# Antibody substitutions against a DUF2262 domain-containing protein

The target is a DUF2262 domain-containing protein from Flavobacteriales.

Target sequence: MKTKRNKHQVLTKFGEILFEEYEFQNEWIAKIPDDNYEISFIIENKIDWDLIKQIVEELIDKKKNLTEIAESVLIPFYKSIFNNEYQEREGYFELICIEIKKYDGNYENFKCEINLCFAIHSKTNFVMDPYATYSCTFLKEYYNYVLAKVEREI

Starting antibody Fv, numbered sequentially along each chain: VH: QVQLQQSGPEVVKPGASVKMSCKASGYPFNYRYTHWVRQKPGQGLDWIGYISTNGRYMDYDEKFKGKATLTSDTSTSTAYMELSSLRSEDTAVYYCARPIPRYKVFSPLAYWGQGTLVTVSS VL: DIVMTQSPDSLAVSLGERVTMNCKSSQSLFYSPDQINLLAWYQQKPGQSPKLLIYWASTRASGVPDRFSGSGSGTDFTLTISSVQAEDVAVYYCQQSLSGPTFGGGTKLEIK

In silico complex, binder last:
């Protein structure tokens, strides 16, 4: 039996991004073609796709900066949880998802709350903490993203 | 409803290889990990390994290293397992399973496929 | 490898009886960073795939009836069915996830 999902193509300056509606997860989700992460937002009755396009373009553009900020706090956060038993290990945080939690505004001035979700891997690409994900919540108002929250979730 | 659909049964001779598939339906490719589990006839469950959806992160139980090879095709949301150098002892049902929440490797395995029966006979 | 040992291998009970079955691990499954025990229970009915019942030793999965409960910590764990129903005929497996997952040998439940 075929499963039909609603789809919406967003044409960005970085290429075409295909969002698919996943009712079970209550999310629209797009795999970013040149990278190994997804962008998602909550299913709503009325979607401003022009605003979504603008938010997505900005998130792709700022991904490197946001992930660097996130890593700078996640590394010491990880170490504080696992104490010295992981001090000798080298690891890195892989971005796996950007969740657009809330958004408001228009093309020129929008606000959003986004959550960057990570897994931690060793340099041999072994998953170092298989029980949890790590996340950083950013709030964007006007020009700047501000880190608001750091979490480890099981 | 979330479902994992596995490929159909295989009957093969000793020494052959088999490649089976596990495709997710009704939910997104944001499921990051697929696990594989073996059940020999009338026996318990043996964990084989896992693979991430992007195919870059995987691990195997020691006894399946060199026997099983896991791959993933993100464009079709399909995970694959190839078993090589099959012997009669490899006759079993092979399950795929996925954890919830979707981003954790060793989260509880909440979704299971229907199993793929592999029969190795001379 | 962490070895998981289940007992008894099988048991037969009357409808409505209380049933307990045991699972022992060769190492503590207590995961101190999160203060949880990394132990799950699965039910496998005849001809079906396994289904998750309990995780973190005592947390029921969604849709699992209240008659199923898990307890224990460290190396000793118990699955309890407070009032056995006909549809509970199955093999029950415990599974550790502190390392590469391993399963117990199973406990087969039958109705007299």
């Amino acid at each position: 039996m075929k499963t039909k999902r609603n789809k919406h193509q967003v044409l960005t300056k970085f290429g075409e991004i295909l969002f698919e509606e996943y009712e079970f997860q209550n999310e629209w989700i797009a795999k970013i073609p040149d990278d190994n992460y997804e962008i998602s937002f909550i299913i709503e009755n009325k979607i401003d796709w022009d605003l979504i396009k603008q938010i997505v373009e900005e998130l792709i553009d700022k991904k490197k900066n946001l992930t660097e900020i996130a890593e700078s706090v996640l590394i010491p956060f990880y170490k504080s949880i696992f104490n010295n038993e992981y001090q000798e290990r080298e690891g890195y945080f892989e971005l796996i998802c950007i969740e657009i939690k809330k958004y408001d505004g228009n093309y020129e001035n929008f606000k959003c709350e986004i959550n960057l979700c990570f897994a931690i891997h060793s340099k041999t690409n072994f998953v170092m903490d298989p029980y949890a994900t790590y996340s950083c919540t950013f709030l964007k108002e006007y020009y700047n993203y501000v880190l608001a929250k750091v979490e480890r979730e099981i | 409803q979330v479902q994992l659909q596995q490929s159909g049964p295989e009957v093969v001779k000793p020494g052959a290889s088999v490649k089976m598939s596990c495709k997710a339906s009704g939910y997104p490719f944001n499921y990051r990990y697929t696990h594989w589990v073996r059940q020999k006839p009338g026996q318990g469950l043996d964990w084989i390994g896992y693979i991430s959806t992007n195919g870059r992160y995987m691990d195997y139980d020691e006894k399946f290293k060199g026997k099983a090879t896991l791959t993933s095709d993100t464009s079709t949301s399909t995970a694959y397992m190839e078993l090589s150098s099959l012997r009669s002892e490899d006759t079993a049902v092979y399950y795929c399973a996925r954890p919830i929440p979707r981003y954790k490797v060793f989260s509880p395995l909440a979704y299971w496929g229907q199993g793929t029966l592999v029969t190795v006979s001379s | 490898d962490i070895v998981m040992t289940q007992s008894p291998d099988s048991l037969a009970v009357s409808l409505g009886e209380r049933v307990t079955m045991n699972c022992k691990s060769s190492q503590s499954l207590f995961y101190s960073p999160d203060q949880i025990n990394l132990l799950a229970w699965y039910q496998q009915k005849p001809g079906q795939s396994p289904k998750l019942l309990i995780y973190w030793a005592s947390t029921r999965a969604s849709g699992v009836p209240d008659r199923f409960s898990g307890s224990g910590s460290g190396t000793d764990f118990t699955l309890t069915i407070s009032s056995v129903q006909a549809e509970d005929v199955a093999v029950y497996y415990c599974q550790q996830s502190l390392s590469g997952p391993t399963f117990g040998g199973g406990t087969k439940l039958e109705i007299k």

Nothing here has been measured: every structure and every effect on binding is a prediction.

## The heavy-chain loops and CDR-L1

The first mutant combines heavy-chain Y57F and Y103E, and the modelled interaction hardly changes. In CDR-H2, F57 lacks the hydroxyl that hydrogen-bonded to target Y92 and keeps only the contact with H121. In CDR-H3, E103 still meets target I96 and T133 but loses C97. Neither tyrosine seems essential, though opposing effects could cancel. The starting design remains the template, the best so far, on which each mutant is built.

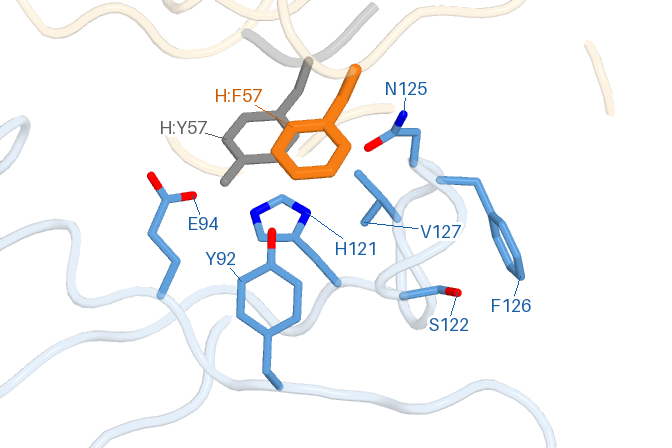
Heavy-chain Y57F near target Y92, E94 and H121, with the old side chain gray, the new one orange and target residues blue. These views use one predicted model apiece and draw its polar contacts as dashes; the text goes by what most predictions agree on, which may be fewer bonds.

Heavy-chain T34S, in CDR-H1, makes the modelled interaction stronger. Neither threonine nor serine steadily touches the target, and heavy-chain N30 actually loses its packing with target E38, so the contacts do not explain the gain. S34 joins the template.

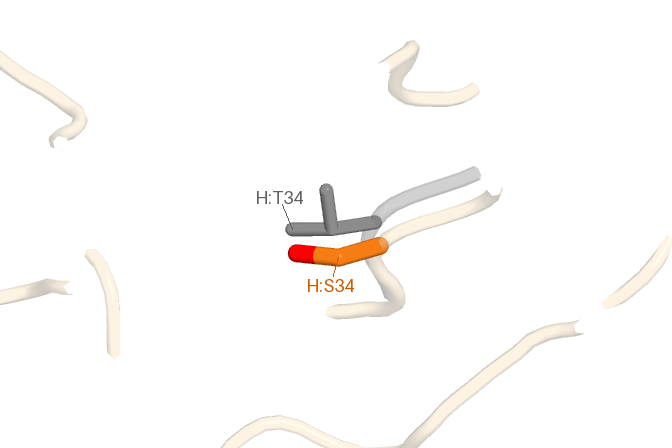
Heavy-chain T34S, with no target residue close enough to draw.

With heavy-chain G26A and light-chain Y31Q, the modelled interaction weakens. Heavy-chain position 26 has no stable contact either way. In CDR-L1, the tyrosine lay against target F82 and Y131 and hydrogen-bonded to D129 and R152, whereas glutamine engages only Y131, and the pose shifts. Losing the ring is a plausible cause, but the substitutions are not separated. Both are discarded.

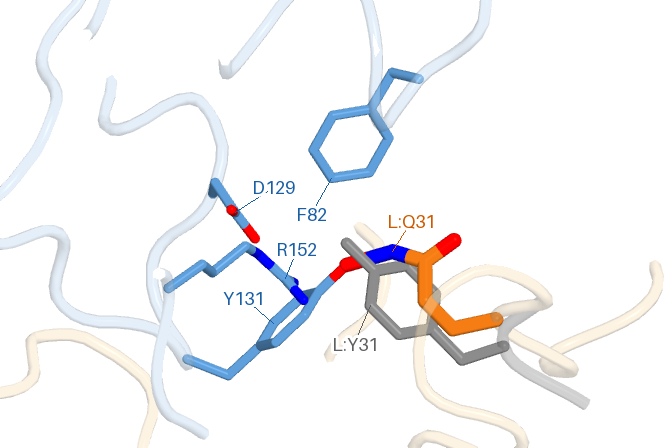
Light-chain Y31Q with target F82, D129, Y131 and R152.

## Around target P130 and H121

Heavy-chain V105G together with light-chain L98E gives a far weaker modelled interaction. In the template, V105 of CDR-H3 rests on target P130 and shares a backbone hydrogen bond with it, while the backbone of L98, in CDR-L3, bonds to Y131. The mutant cannot be placed reliably, so its contacts are unknown. Flexible glycine or a new charge might disturb this largely nonpolar patch. The template stands.

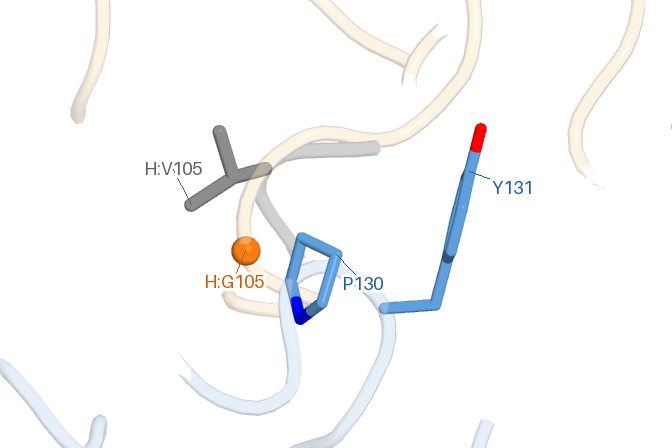
Heavy-chain V105G beside target P130 and Y131.

Heavy-chain Y57H leaves the modelled interaction about level. Histidine gives up the hydrogen bond to target Y92 but forms others with E94 and H121, apparently an even trade. The template keeps tyrosine.

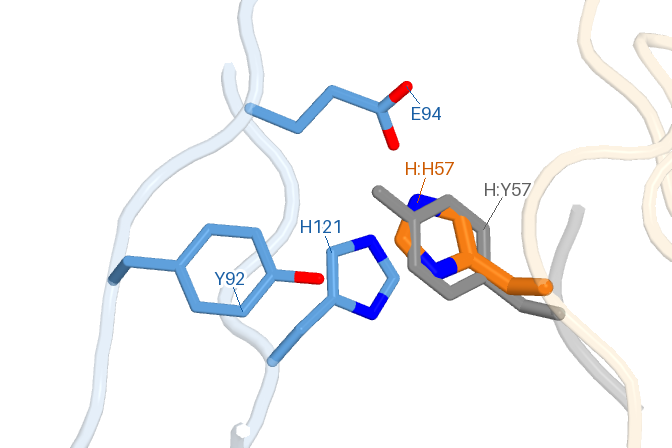
Heavy-chain Y57H with target Y92, E94 and H121.

The modelled interaction grows stronger when heavy-chain V105P and F106L are combined. Proline has no amide hydrogen to donate, and the backbone bond from position 105 to target P130 disappears, but its ring touches both V127 and P130. L106 preserves phenylalanine's backbone bond to P130 and its packing against P130 and Y131. Elsewhere, heavy-chain Y31 gains a hydrogen bond to target E94 as heavy-chain N54 loses one. Proline may stiffen the loop usefully, though the credit belongs to the pair, and both are carried forward.

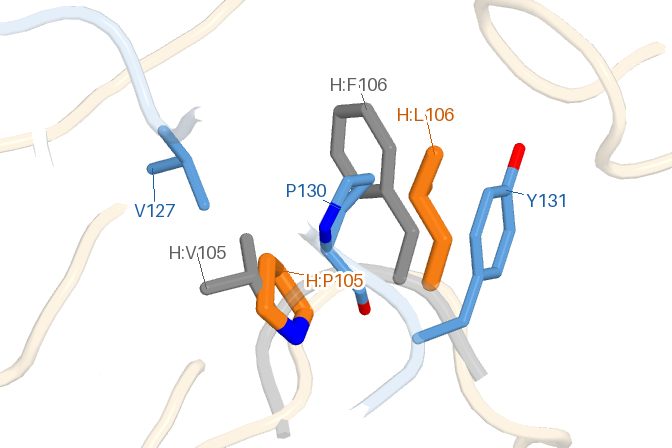
Heavy-chain V105P and F106L with target V127, P130 and Y131.

## Around target R152 and F82

Pairing heavy-chain Y50L with light-chain D34S weakens the modelled interaction sharply. Y50, in CDR-H2, only grazed target V127, and leucine makes no lasting contact. D34, in CDR-L1, formed a salt bridge with target R152 and touched I154; neutral serine merely brushes R152, and the pose moves. The lost charge pair is the likelier cause, although Y50L may contribute. Neither is kept.

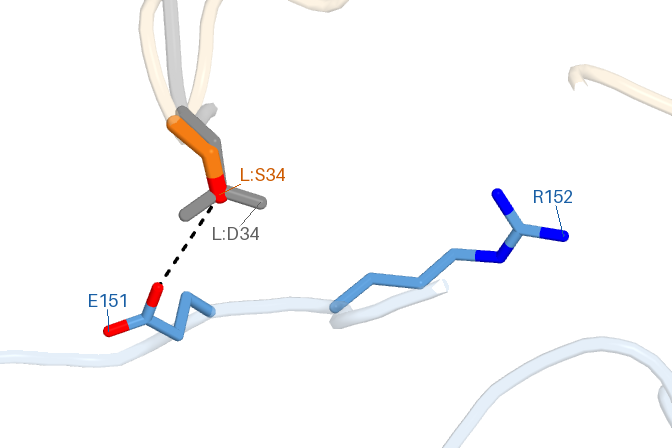
Light-chain D34S near target E151 and R152, with the old binder laid onto the new pose.

The next mutant carries heavy-chain Y31S and light-chain Y31F, and its modelled interaction is weaker. The heavy-chain tyrosine, in CDR-H1, spanned target N36, E94 and I96 and hydrogen-bonded to E94; little serine retains none of this. The light-chain phenylalanine holds on to target Y131 and adds F82, which suggests that the loss lies on the heavy chain. The template is unchanged.

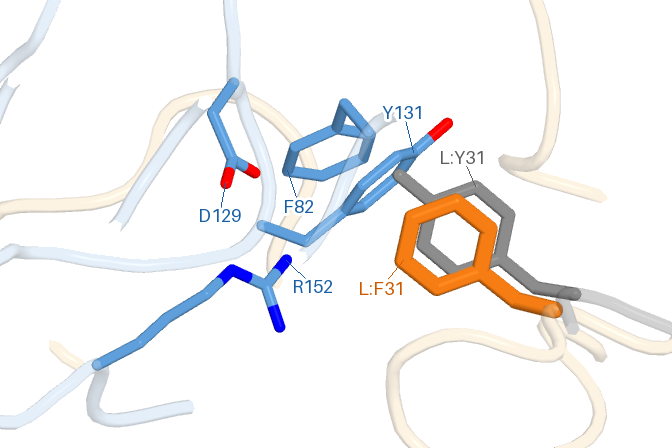
Light-chain Y31F with target F82, D129, Y131 and R152.

## CDR-H3

Heavy-chain Y103R makes the modelled interaction much weaker. Arginine stays against target I96 and gains C97 and a salt bridge to E99, but loses T133 and tyrosine's hydrogen bond to E38. Heavy-chain Y31 also lets go of target N36 and E94. Since glutamate was tolerated here alongside Y57F, the trouble may be arginine's length or positive charge rather than the missing ring. Y103 stays.

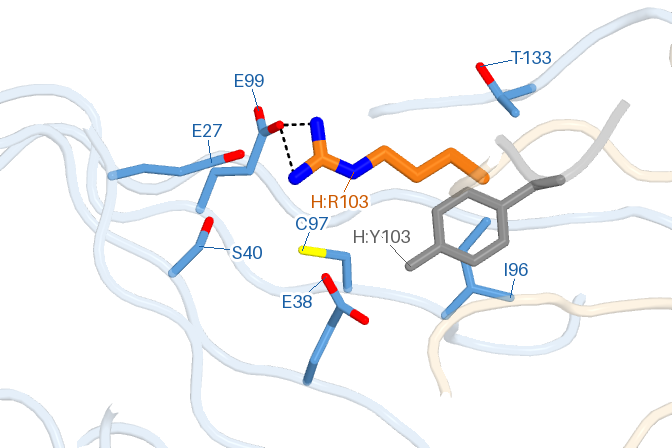
Heavy-chain Y103R among target E38, I96, C97, E99 and T133.

With heavy-chain P101R, the modelled interaction becomes far stronger. Proline had no consistent target contact, and arginine only skims I154. More changes in CDR-H1: heavy-chain Y27 settles against target E20 and I29, and the backbone of heavy-chain P28 bonds to target K31, while P28 leaves Y22 and I29. The benefit therefore seems indirect, perhaps through altered loop shape or attraction to this acidic target. This mutant becomes the template.

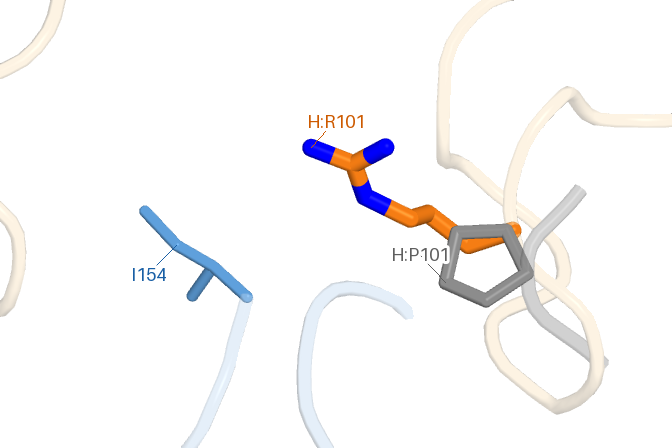
Heavy-chain P101R near target I154.

A large drop in the modelled interaction follows heavy-chain P105F. Phenylalanine still contacts target V127 and P130 and even restores the backbone bond to P130. However, heavy-chain Y27 loses target E20 and I29, and heavy-chain G26 loses a backbone bond to R5. The bulky ring may change how the whole antibody sits. Proline is retained.

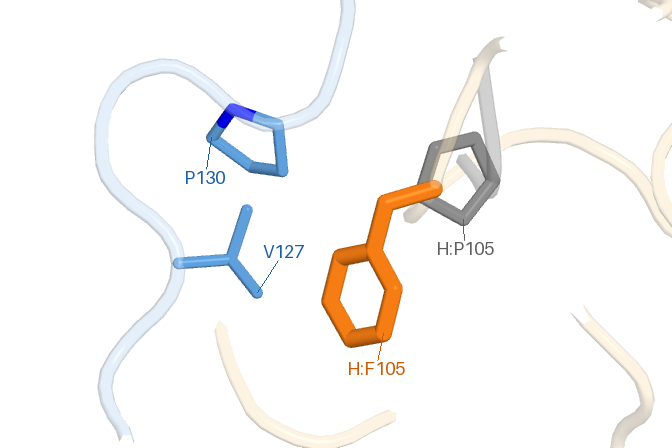
Heavy-chain P105F against target V127 and P130.

## CDR-H1 and the other contact loops

Heavy-chain N30D, in CDR-H1, weakens the modelled interaction. Asparagine hydrogen-bonded to the backbone of target N36 and, through its own backbone, to E38. Aspartate swaps these for a salt bridge with target K31, while heavy-chain Y27 loses E20 and I29 and heavy-chain P28 loses K31. Asparagine's amide can donate a hydrogen bond, which a carboxylate cannot, and this may help position the loop. N30 stays.

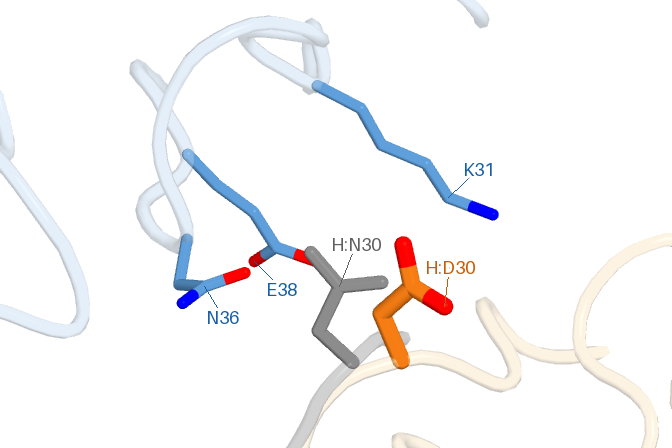
Heavy-chain N30D with target K31, N36 and E38.

Light-chain L38M, in CDR-L1, makes no appreciable difference to the modelled interaction. Leucine and methionine both lean on target Y131, as suits hydrophobic side chains of similar size. The template keeps leucine.

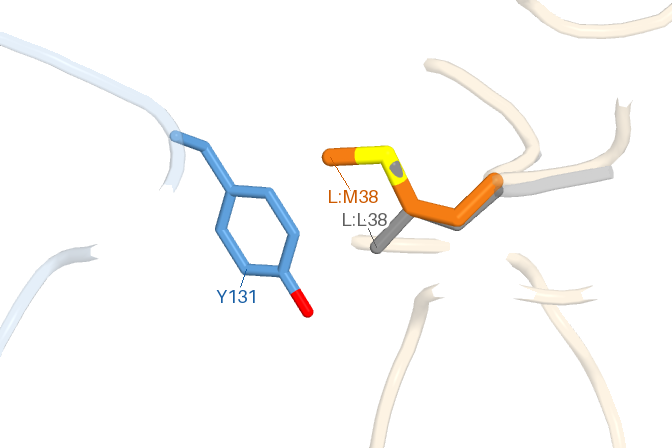
Light-chain L38M beside target Y131.

Combining heavy-chain N30T and P105V yields a weaker modelled interaction. Threonine touches and hydrogen-bonds to target E38 but misses the N36 backbone, and heavy-chain Y27 again loses E20 and I29. Valine keeps target V127 and P130 and regains the backbone bond. The result fits a preference for both N30 and P105 without showing which matters more, and both remain.

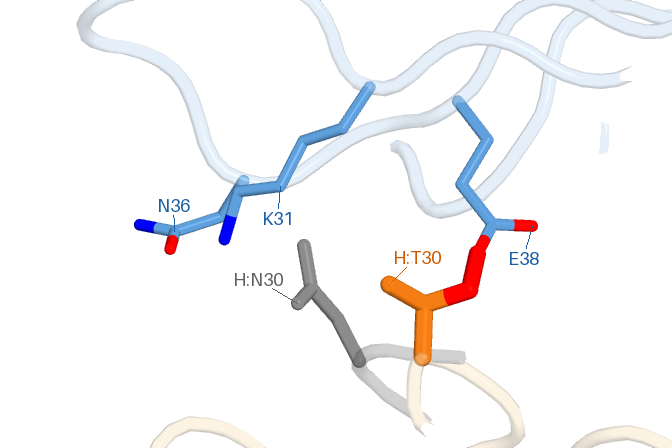
Heavy-chain N30T with target K31, N36 and E38.

After heavy-chain R102K, in CDR-H3, the modelled interaction is much the same. Lysine preserves arginine's salt bridge with target E27, suggesting that either positive side chain serves. R102 remains in the template.

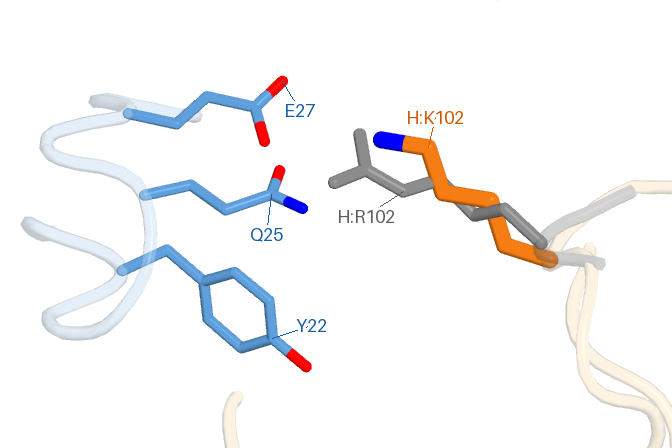
Heavy-chain R102K near target Y22, Q25 and E27.

Heavy-chain G26K with heavy-chain Y31P leaves the modelled interaction weaker. Position 26 loses its backbone bond to target R5 and brings a positive charge close to target K2. Proline abandons tyrosine's contacts with target N36, E94, I96 and H121. Repulsion, lost packing or both could be responsible, and the pair is dropped.

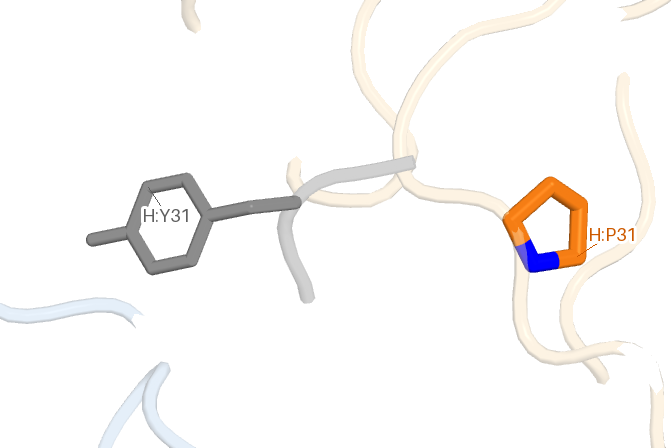
Heavy-chain Y31P, with the old binder laid onto the new pose and no target residue close enough to draw.

## What the target asks of a binder

The best design carries heavy-chain T34S, P101R, V105P and F106L. Its modelled interaction is far stronger than the starting design's, and its interface is predicted with confidence.

Its sequences: VH: QVQLQQSGPEVVKPGASVKMSCKASGYPFNYRYSHWVRQKPGQGLDWIGYISTNGRYMDYDEKFKGKATLTSDTSTSTAYMELSSLRSEDTAVYYCARPIRRYKPLSPLAYWGQGTLVTVSS VL: DIVMTQSPDSLAVSLGERVTMNCKSSQSLFYSPDQINLLAWYQQKPGQSPKLLIYWASTRASGVPDRFSGSGSGTDFTLTISSVQAEDVAVYYCQQSLSGPTFGGGTKLEIK

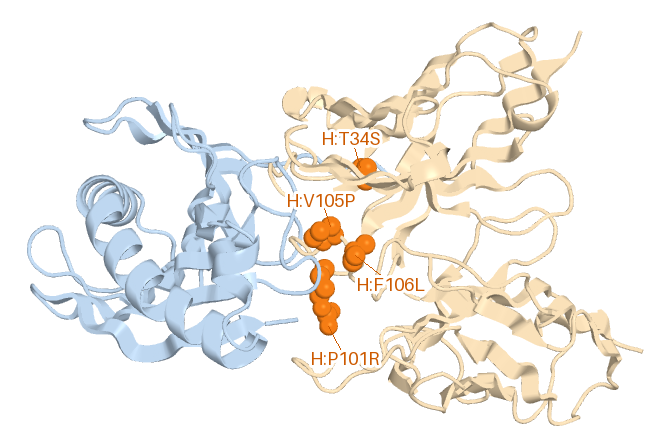
The final complex, with the target pale blue, the binder pale orange and side chains that differ from the start as orange spheres.

The predictions favor compact nonpolar cover for target V127, P130 and Y131, supplied by heavy-chain P105 and L106, light-chain Y31 and leucine or methionine at light-chain 38. Beside these, heavy-chain K104 bonds to the backbone of target E153 and I154, though it was never varied. A positive side chain at heavy-chain 102 suits target E27, and aspartate at light-chain 34 appears to suit R152.

In CDR-H1, the models favor the neutral amide of N30 near target N36 and E38, a tyrosine at 31 reaching E94 and I96, and Y27 lying against E20 and I29. They also prefer heavy-chain S34 and R101, which have little or no direct contact, while heavy-chain 57 accepts several aromatic rings.

The predictions argue against phenylalanine at heavy-chain 105, arginine at 103 and aspartate at 30. Paired substitutions also cast doubt on glycine at heavy-chain 105, lysine at heavy-chain 26, glutamate at light-chain 98 and losing the ring at position 31 of either chain. A new salt bridge or hydrogen bond is no assurance of a predicted gain, especially when CDR-H1 loses contacts along the way.